Designing a minibinder against a bacterial adenine-specific DNA methyltransferase

The target is a bacterial site-specific DNA-methyltransferase (adenine-specific).

Target sequence: MSSGLWDEIGARMRSHGYMKGVERTVERVRRNGEIFTPTDLVIEMIREIPLNDLGPGRTVLDPACGDGQFLVAAKWVKILHHGMREADALTDIYGIDIMRDNVELCRLRLGGGTIVVGDTLQPMRRLREQSEEDRRTMLALFGDSTEPQTLSDFADEELAVS

Starting binder sequence: MVRLLAERDDHAIFRIENDDGDVFPVFVKLSRFSEKEQEILEEILQFASDQPFASLSDLLKALREFLKKMR

Modelled complex:
């Protein structure tokens, strides 16, 4: 339950399809003299979370998730330790990042969850690369109780992006 | 209640617990916050955790309001 769990999570995080974002980070860390890979750092930190805090129905948030390293680790704790089905684990997982490329990679790595393009420090701000759906999610999450404008208003805004 | 569980380089993990025992681990990349915000980050999260929350949205609404006051 201890080191075997974390070795398996690390292996899942290092799968070849997920490594492009992590490989860029690994090279930067090694050039700067760091001895940890990004995956090893994530595992070291996530082990400090009591395992029951990542149990079923316990929401996990990364408000600047990048390519999703912490969220992927949290997903595998829920699946491997708590025995959750993947779909159920993903309903607990939330991520926000300002960079569309990061959000797309995070979604690919997780296979789900609520992962959106947004600016957590200015959550009501419309971002150029933010989809209409992600904007609605940000507004809903951060409590804009003002009724959203009509769908035609959003469609007009998208058409005028250029 | 907010506790810092781990901090390494540019990353921190906070544990937010309400009075009912619901827990929200929050992963934070510290460089996304100003130096002022980093110094009081635990206070920001404590303010949010003191709100009656039943969902992540309630917590994020409280965080939004606290950040507005900090600026």
């Amino acid at each position: 339950m201890s080191s075997g769990l974390w070795d398996e999570i690390g292996a899942r995080m290092r799968s070849h399809g997920y490594m492009k974002g992590v490989e860029r980070t690994v090279e930067r860390v090694r050039r700067n003299g760091e001895i940890f890979t990004p995956t090893d750092l994530v595992i070291e930190m996530i082990r400090e979370i009591p395992l029951n805090d990542l149990g079923p129905g316990r929401t996990v948030l990364d408000p600047a998730c990048g390519d999703g390293q912490f969220l992927v680790a949290a997903k595998w704790v829920k699946i491997l330790h708590h025995g959750m089905r993947e779909a159920d684990a993903l309903t607990d997982i939330y991520g926000i990042d300002i960079m569309r490329d990061n959000v797309e990679l995070c979604r690919l790595r997780l296979g789900g969850g609520t992962i959106v393009v947004g600016d957590t420090l200015q959550p009501m701000r419309r971002l150029r690369e933010q989809s209409e759906e992600d904007r609605r999610t940000m507004l809903a999450l951060f409590g804009d109780s003002t009724e959203p404008q009509t769908l035609s208003d959003f469609a007009d805004e998208e058409l005028a992006v250029s | 209640m907010v506790r810092l569980l781990a901090e390494r380089d540019d990353h921190a993990i906070f544990r937010i617990e309400n009075d009912d025992g619901d827990v929200f681990p929050v992963f934070v990349k510290l460089s996304r916050f100003s130096e002022k915000e980093q110094e009081i980050l635990e206070e920001i999260l404590q303010f949010a955790s003191d709100q009656p929350f039943a969902s992540l949205s309630d917590l994020l609404k409280a965080l939004r309001e606290f950040l507005k006051k900090m600026r």

All structures and binding changes described here are computational predictions, and none has been confirmed by measurement.

1. Relative to the parent (the best design so far, here the starting one), R32K gives a mutant predicted to bind equally well. In a binder loop, R32 lies against target A64 and forms a salt bridge with target D97. Lysine, also long and positively charged, does both. The parent stays.

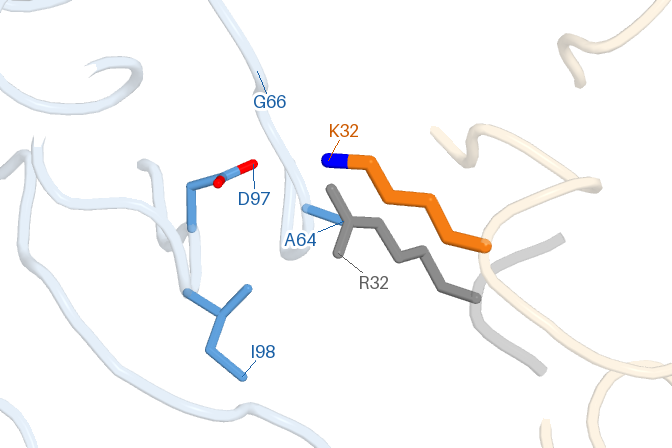
R32K near target A64, G66, D97 and I98, with the old side chain gray, the new one orange and target residues blue. The close-ups each come from a single predicted structure, whose polar contacts are dashed; only those that persist from model to model count as bonds in the text.

2. Predicted affinity after F27W is about unchanged. On the binder's third strand, F27 nestles among target I49, V60, D62, F70 and L71, and its backbone hydrogen-bonds to target L61. The larger tryptophan instead meets target V42, M45 and F70, without that bond. New hydrophobic contacts may offset those lost, and the parent keeps F27.

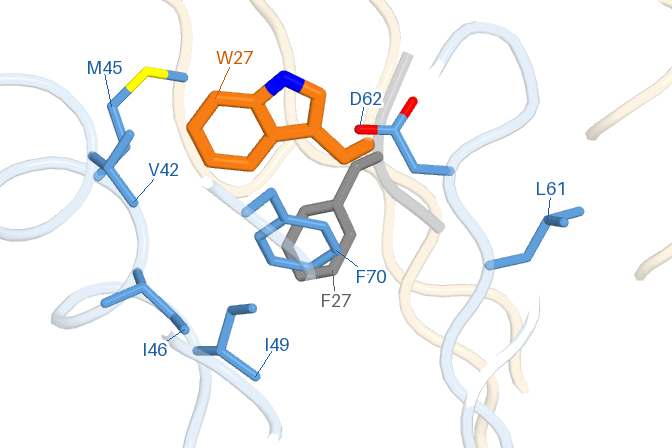
F27W with target V42, M45, I46, I49, L61, D62 and F70.

3. E37Q: modelled binding holds steady. E37, in the binder's first helix, only grazes target L121, while neutral glutamine rests against it more fully. That small gain brings no clear benefit and is not carried forward.

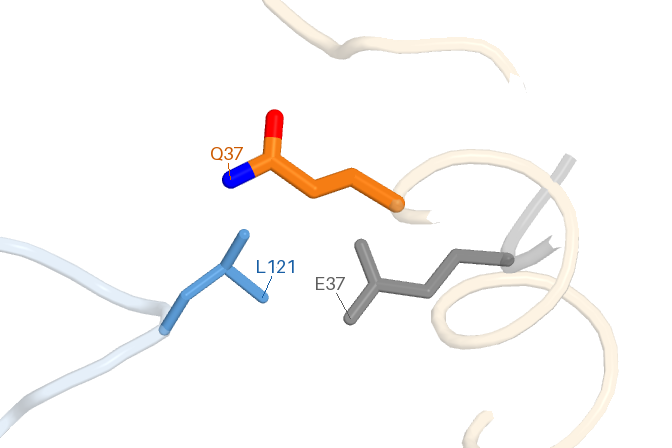
E37Q beside target L121.

4. With F24A, the binder's predicted hold on the target is much the same. The ring of F24, on the third strand, leans on target T59, which alanine scarcely reaches. The ring therefore seems to contribute little. The parent stands.

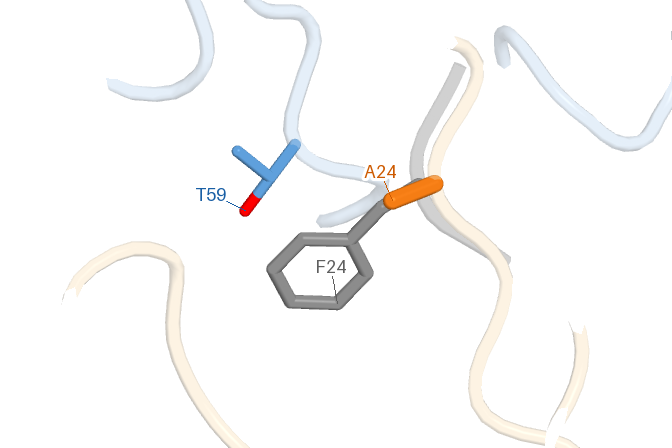
F24A beside target T59.

5. For L60K, the computed verdict on binding is worse. L60, in the binder's second helix, sits against target L141 and F142. The mutant cannot be placed reliably on the target, so its contacts are unknown. Burying a charge against these hydrophobic residues is probably costly, and L60 stays.

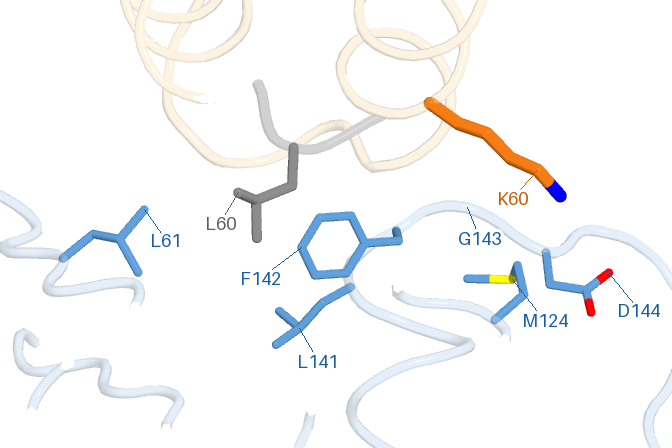
L60K laid onto the parent's pose, with target L61, M124, L141, F142, G143 and D144.

6. R71Q yields a binder predicted to be equivalent to the parent. R71, the binder's last residue, hydrogen-bonds to the backbone of target L121; glutamine merely brushes that residue. A bond at a chain end, probably mobile and exposed to water, may be worth little. The parent is retained.

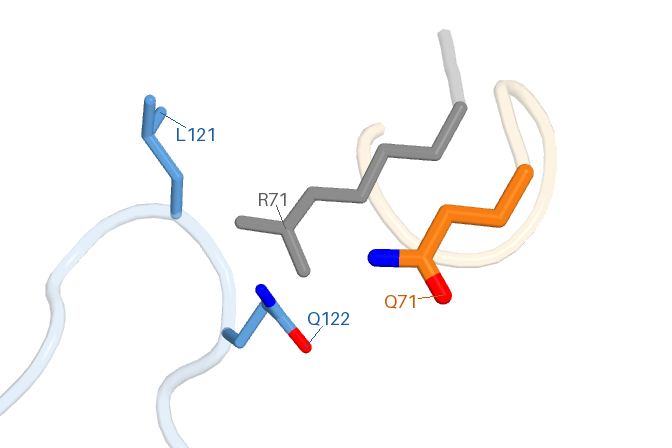
R71Q near target L121 and Q122, with the old binder laid onto the new pose.

7. Computed affinity after A12W turns out about the same. On the second strand, alanine and tryptophan alike make only glancing contact with target M45, so the added bulk apparently finds nothing to fill. Small contact shifts elsewhere bring no net benefit, and A12 remains.

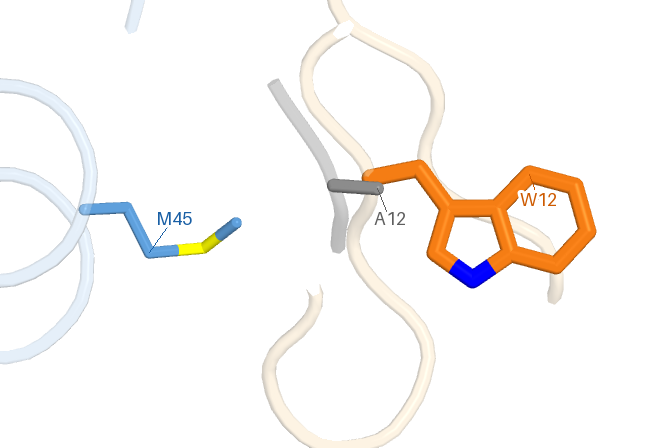
A12W beside target M45.

8. A6Q: predicted binding deteriorates. A6, on the first strand, fits against M45 and E48 of a target helix. The mutant has no dependable modelled arrangement, but a plausible inference is that this close approach leaves little room for a longer polar side chain. The substitution is dropped.

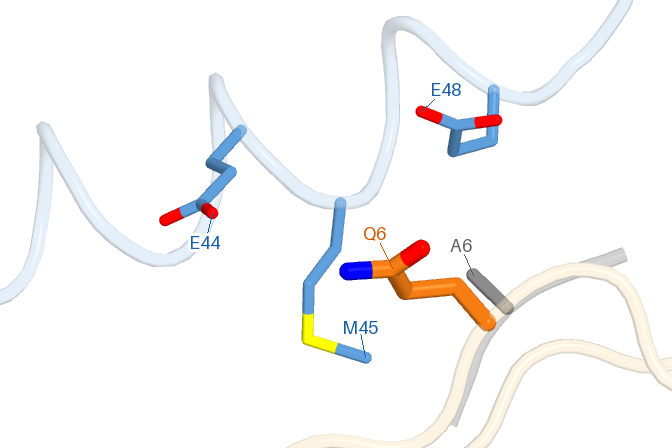
A6Q with target E44, M45 and E48.

9. With R8Q, the modelled grip on the target is essentially unchanged. R8, also on the first strand, lies along target L41, E44 and M45 and forms a salt bridge with E44. Glutamine keeps the L41 and M45 contacts and hydrogen-bonds to E44, which seems an adequate exchange. The parent keeps R8.

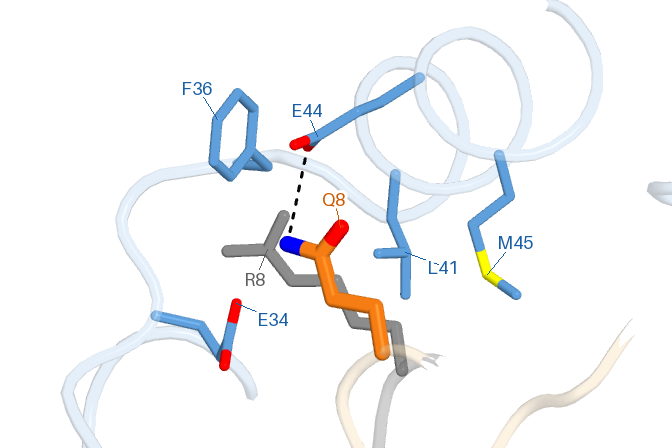
R8Q with target E34, F36, L41, E44 and M45.

10. The predicted verdict on F33V is weaker binding. F33, in a binder loop, covers target L121. The mutant's position on the target is uncertain, though short, branched valine may be unable to replace the broad ring. F33 is kept.

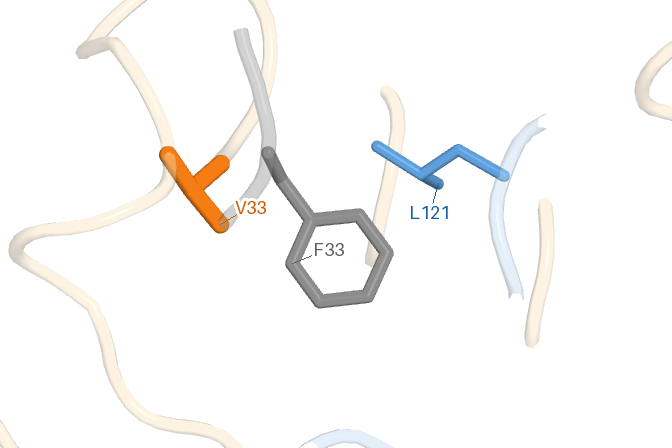
F33V beside target L121.

11. Compared with the parent, R71H is expected to bind about as well. The terminal hydrogen bond to target L121 disappears, and histidine finds no lasting contact. Binder R64 gains a salt bridge with target D144, which might compensate. The parent is unchanged.

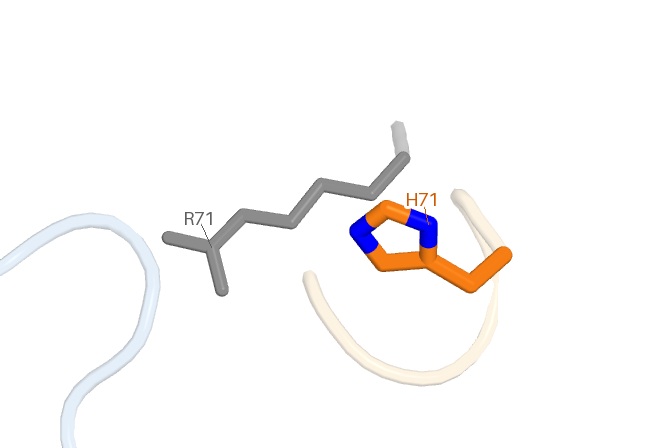
R71H with the old binder laid onto the new pose and no target residue close enough to draw.

12. Predicted affinity after R71I stays level. Isoleucine also loses the bond to target L121 and makes no steady contact, this time with nothing gained elsewhere. Together, the substitutions here suggest that the bond is dispensable. The parent again stands.

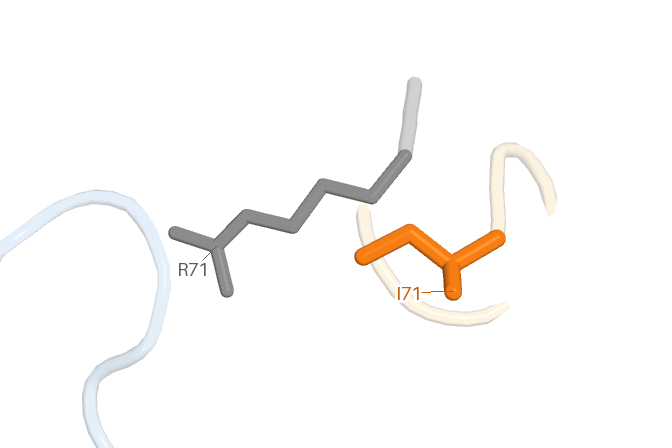
R71I with the old binder laid onto the new pose and no target residue near enough to show.

13. L67A: computed binding holds steady. L67, late in the second helix, rests on target L121, whereas alanine hardly reaches it. This contact appears less important than the one binder F33 makes with the same residue. L67A is not adopted.

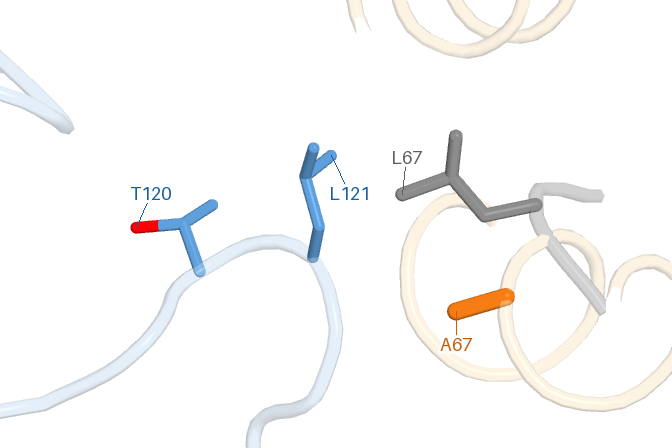
L67A with target T120 and L121.

14. With F33L, the binder's predicted hold loosens. The loop again loses the ring that covers target L121, and the mutant has no trustworthy placement. Since both leucine and valine fall short, hydrophobicity alone seems insufficient: the ring's size or flat shape may matter, for the contact or for the loop's conformation. F33 stays.

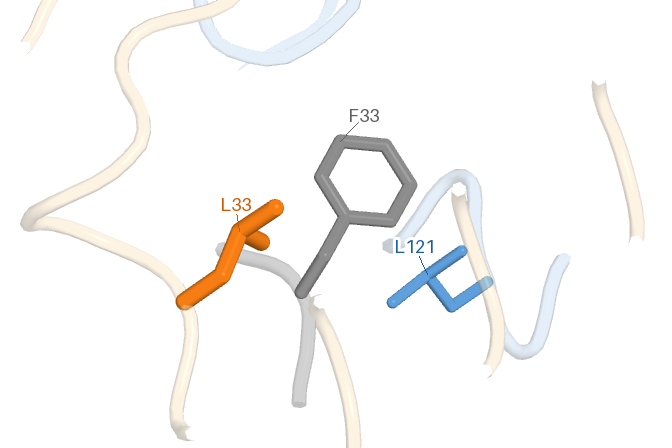
F33L beside target L121.

15. For I13Y, the modelled verdict is poorer binding. I13, on the second strand, fits against hydrophobic M45, I49 and F70 of the target. The mutant's contacts cannot be assigned with confidence, but tyrosine may crowd this site or bury its hydroxyl without a partner. The parent keeps I13.

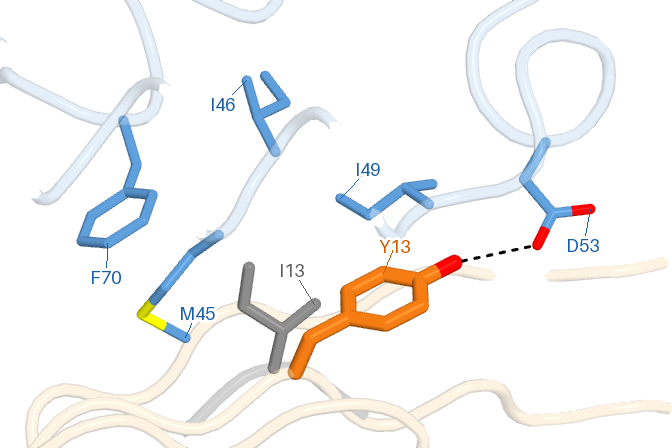
I13Y with target M45, I46, I49, D53 and F70.

16. Relative to the parent, H11N makes a far better binder in the prediction. H11, on the second strand, touches target M45 and F70. Asparagine preserves those contacts and adds a hydrogen bond to target T37. Binder K29 now also bonds to T37, while binder P25 and F27 gain contact with target V60 and A74, respectively. The compact amide plausibly suits this boundary between polar and hydrophobic surface and lets the sheet settle closer. This mutant becomes the parent.

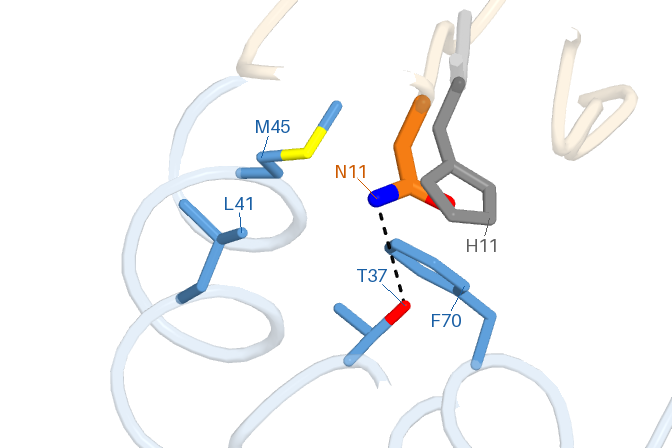
H11N with target T37, L41, M45 and F70.

17. Predicted affinity after A6E is lower than the new parent's. Glutamate still touches target M45 and E48, as alanine does, but contacts shift along the binder's sheet, and its I13 loses target F70. Repulsion from target E48 may contribute, yet neutral glutamine also fares worse here, so size is the likelier shared cause. A6 stays.

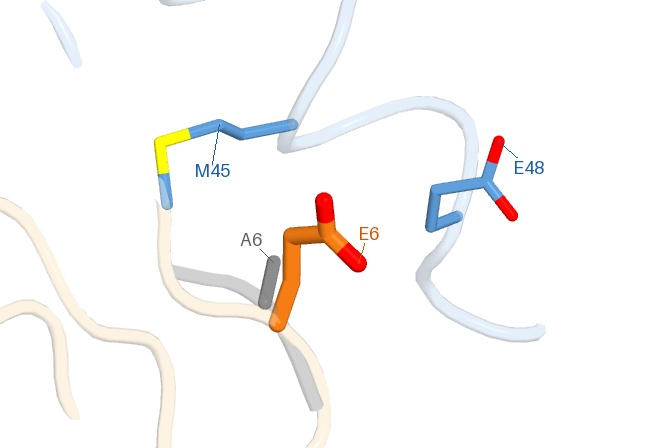
A6E with target M45 and E48.

18. V23N: modelled binding deteriorates. V23, on the third strand, rests against target D53, while asparagine only skims target D53 and R58. Farther away, binder K61 loses target F142 and binder R64 gains target D144. Valine's snug fit and preference for strands may both help here. The substitution is discarded.

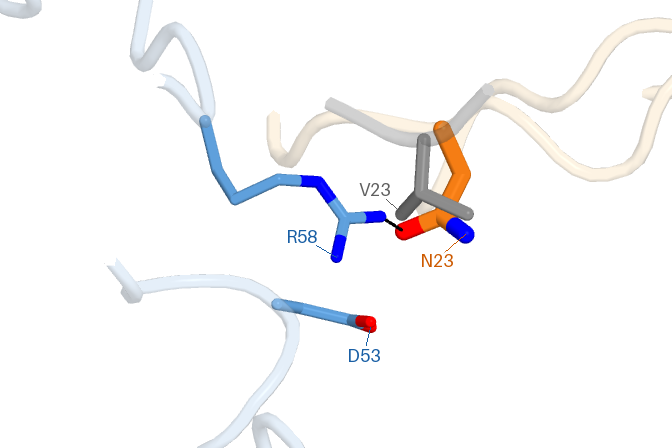
V23N with target D53 and R58.

19. With L63W, the predicted hold on the target tightens greatly. L63, in the second helix, makes no sustained target contact. Tryptophan reaches target P63, T120 and F142 and hydrogen-bonds to the backbone of T120. Nearby, binder V26 gains target L61; binder F27 also gains target I46, although binder P25 loses target I49. The indole seems to fill space that leucine leaves empty while giving its ring NH a partner. L63W is carried forward.

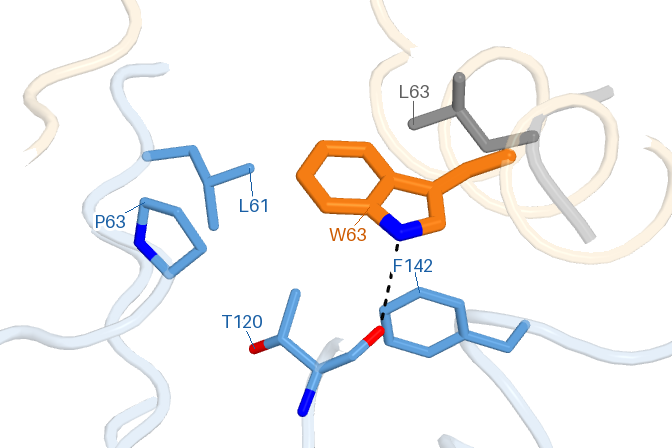
L63W with target L61, P63, T120 and F142.

The best design overall carries H11N and L63W. It is predicted to bind far better than the starting design, with a confidently modelled interface.

Final binder sequence: MVRLLAERDDNAIFRIENDDGDVFPVFVKLSRFSEKEQEILEEILQFASDQPFASLSDLLKAWREFLKKMR

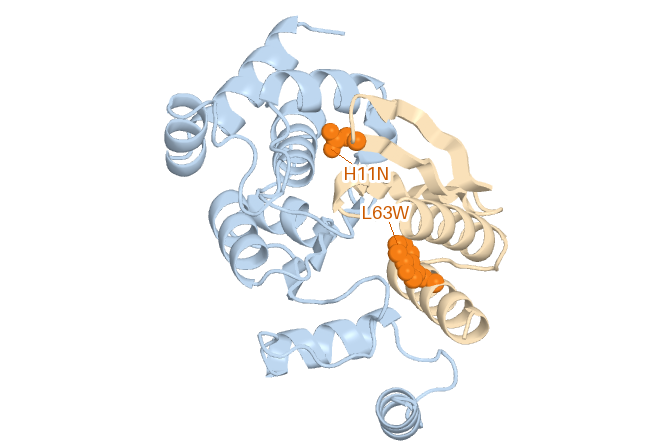
The whole final complex, with the target pale blue, the binder pale orange and side chains that differ from the start as orange spheres.

The predictions favor a binder that pairs a strand with the target's sheet and covers the hydrophobic surface on either side. In the final model, binder P25 and F27 make backbone hydrogen bonds with target L61. On one side, the target's M45, I49 and F70 surface suits isoleucine at binder position 13 and an aromatic residue at 27. Position 6 favors small alanine, position 23 favors valine, and position 11 favors asparagine, which can bond to target T37.

On the other side, the models favor leucine at binder position 60 against target L141 and F142, phenylalanine at 33 over target L121, and tryptophan at 63 reaching target P63, T120 and F142. Either arginine or lysine at binder position 32 pairs with target D97. Binder positions 8, 12, 24, 37, 67 and 71 tolerate the individual substitutions tried, with no predicted gain. The predictions argue against longer polar side chains at 6, tyrosine at 13, asparagine at 23, smaller aliphatic residues at 33 and lysine at 60.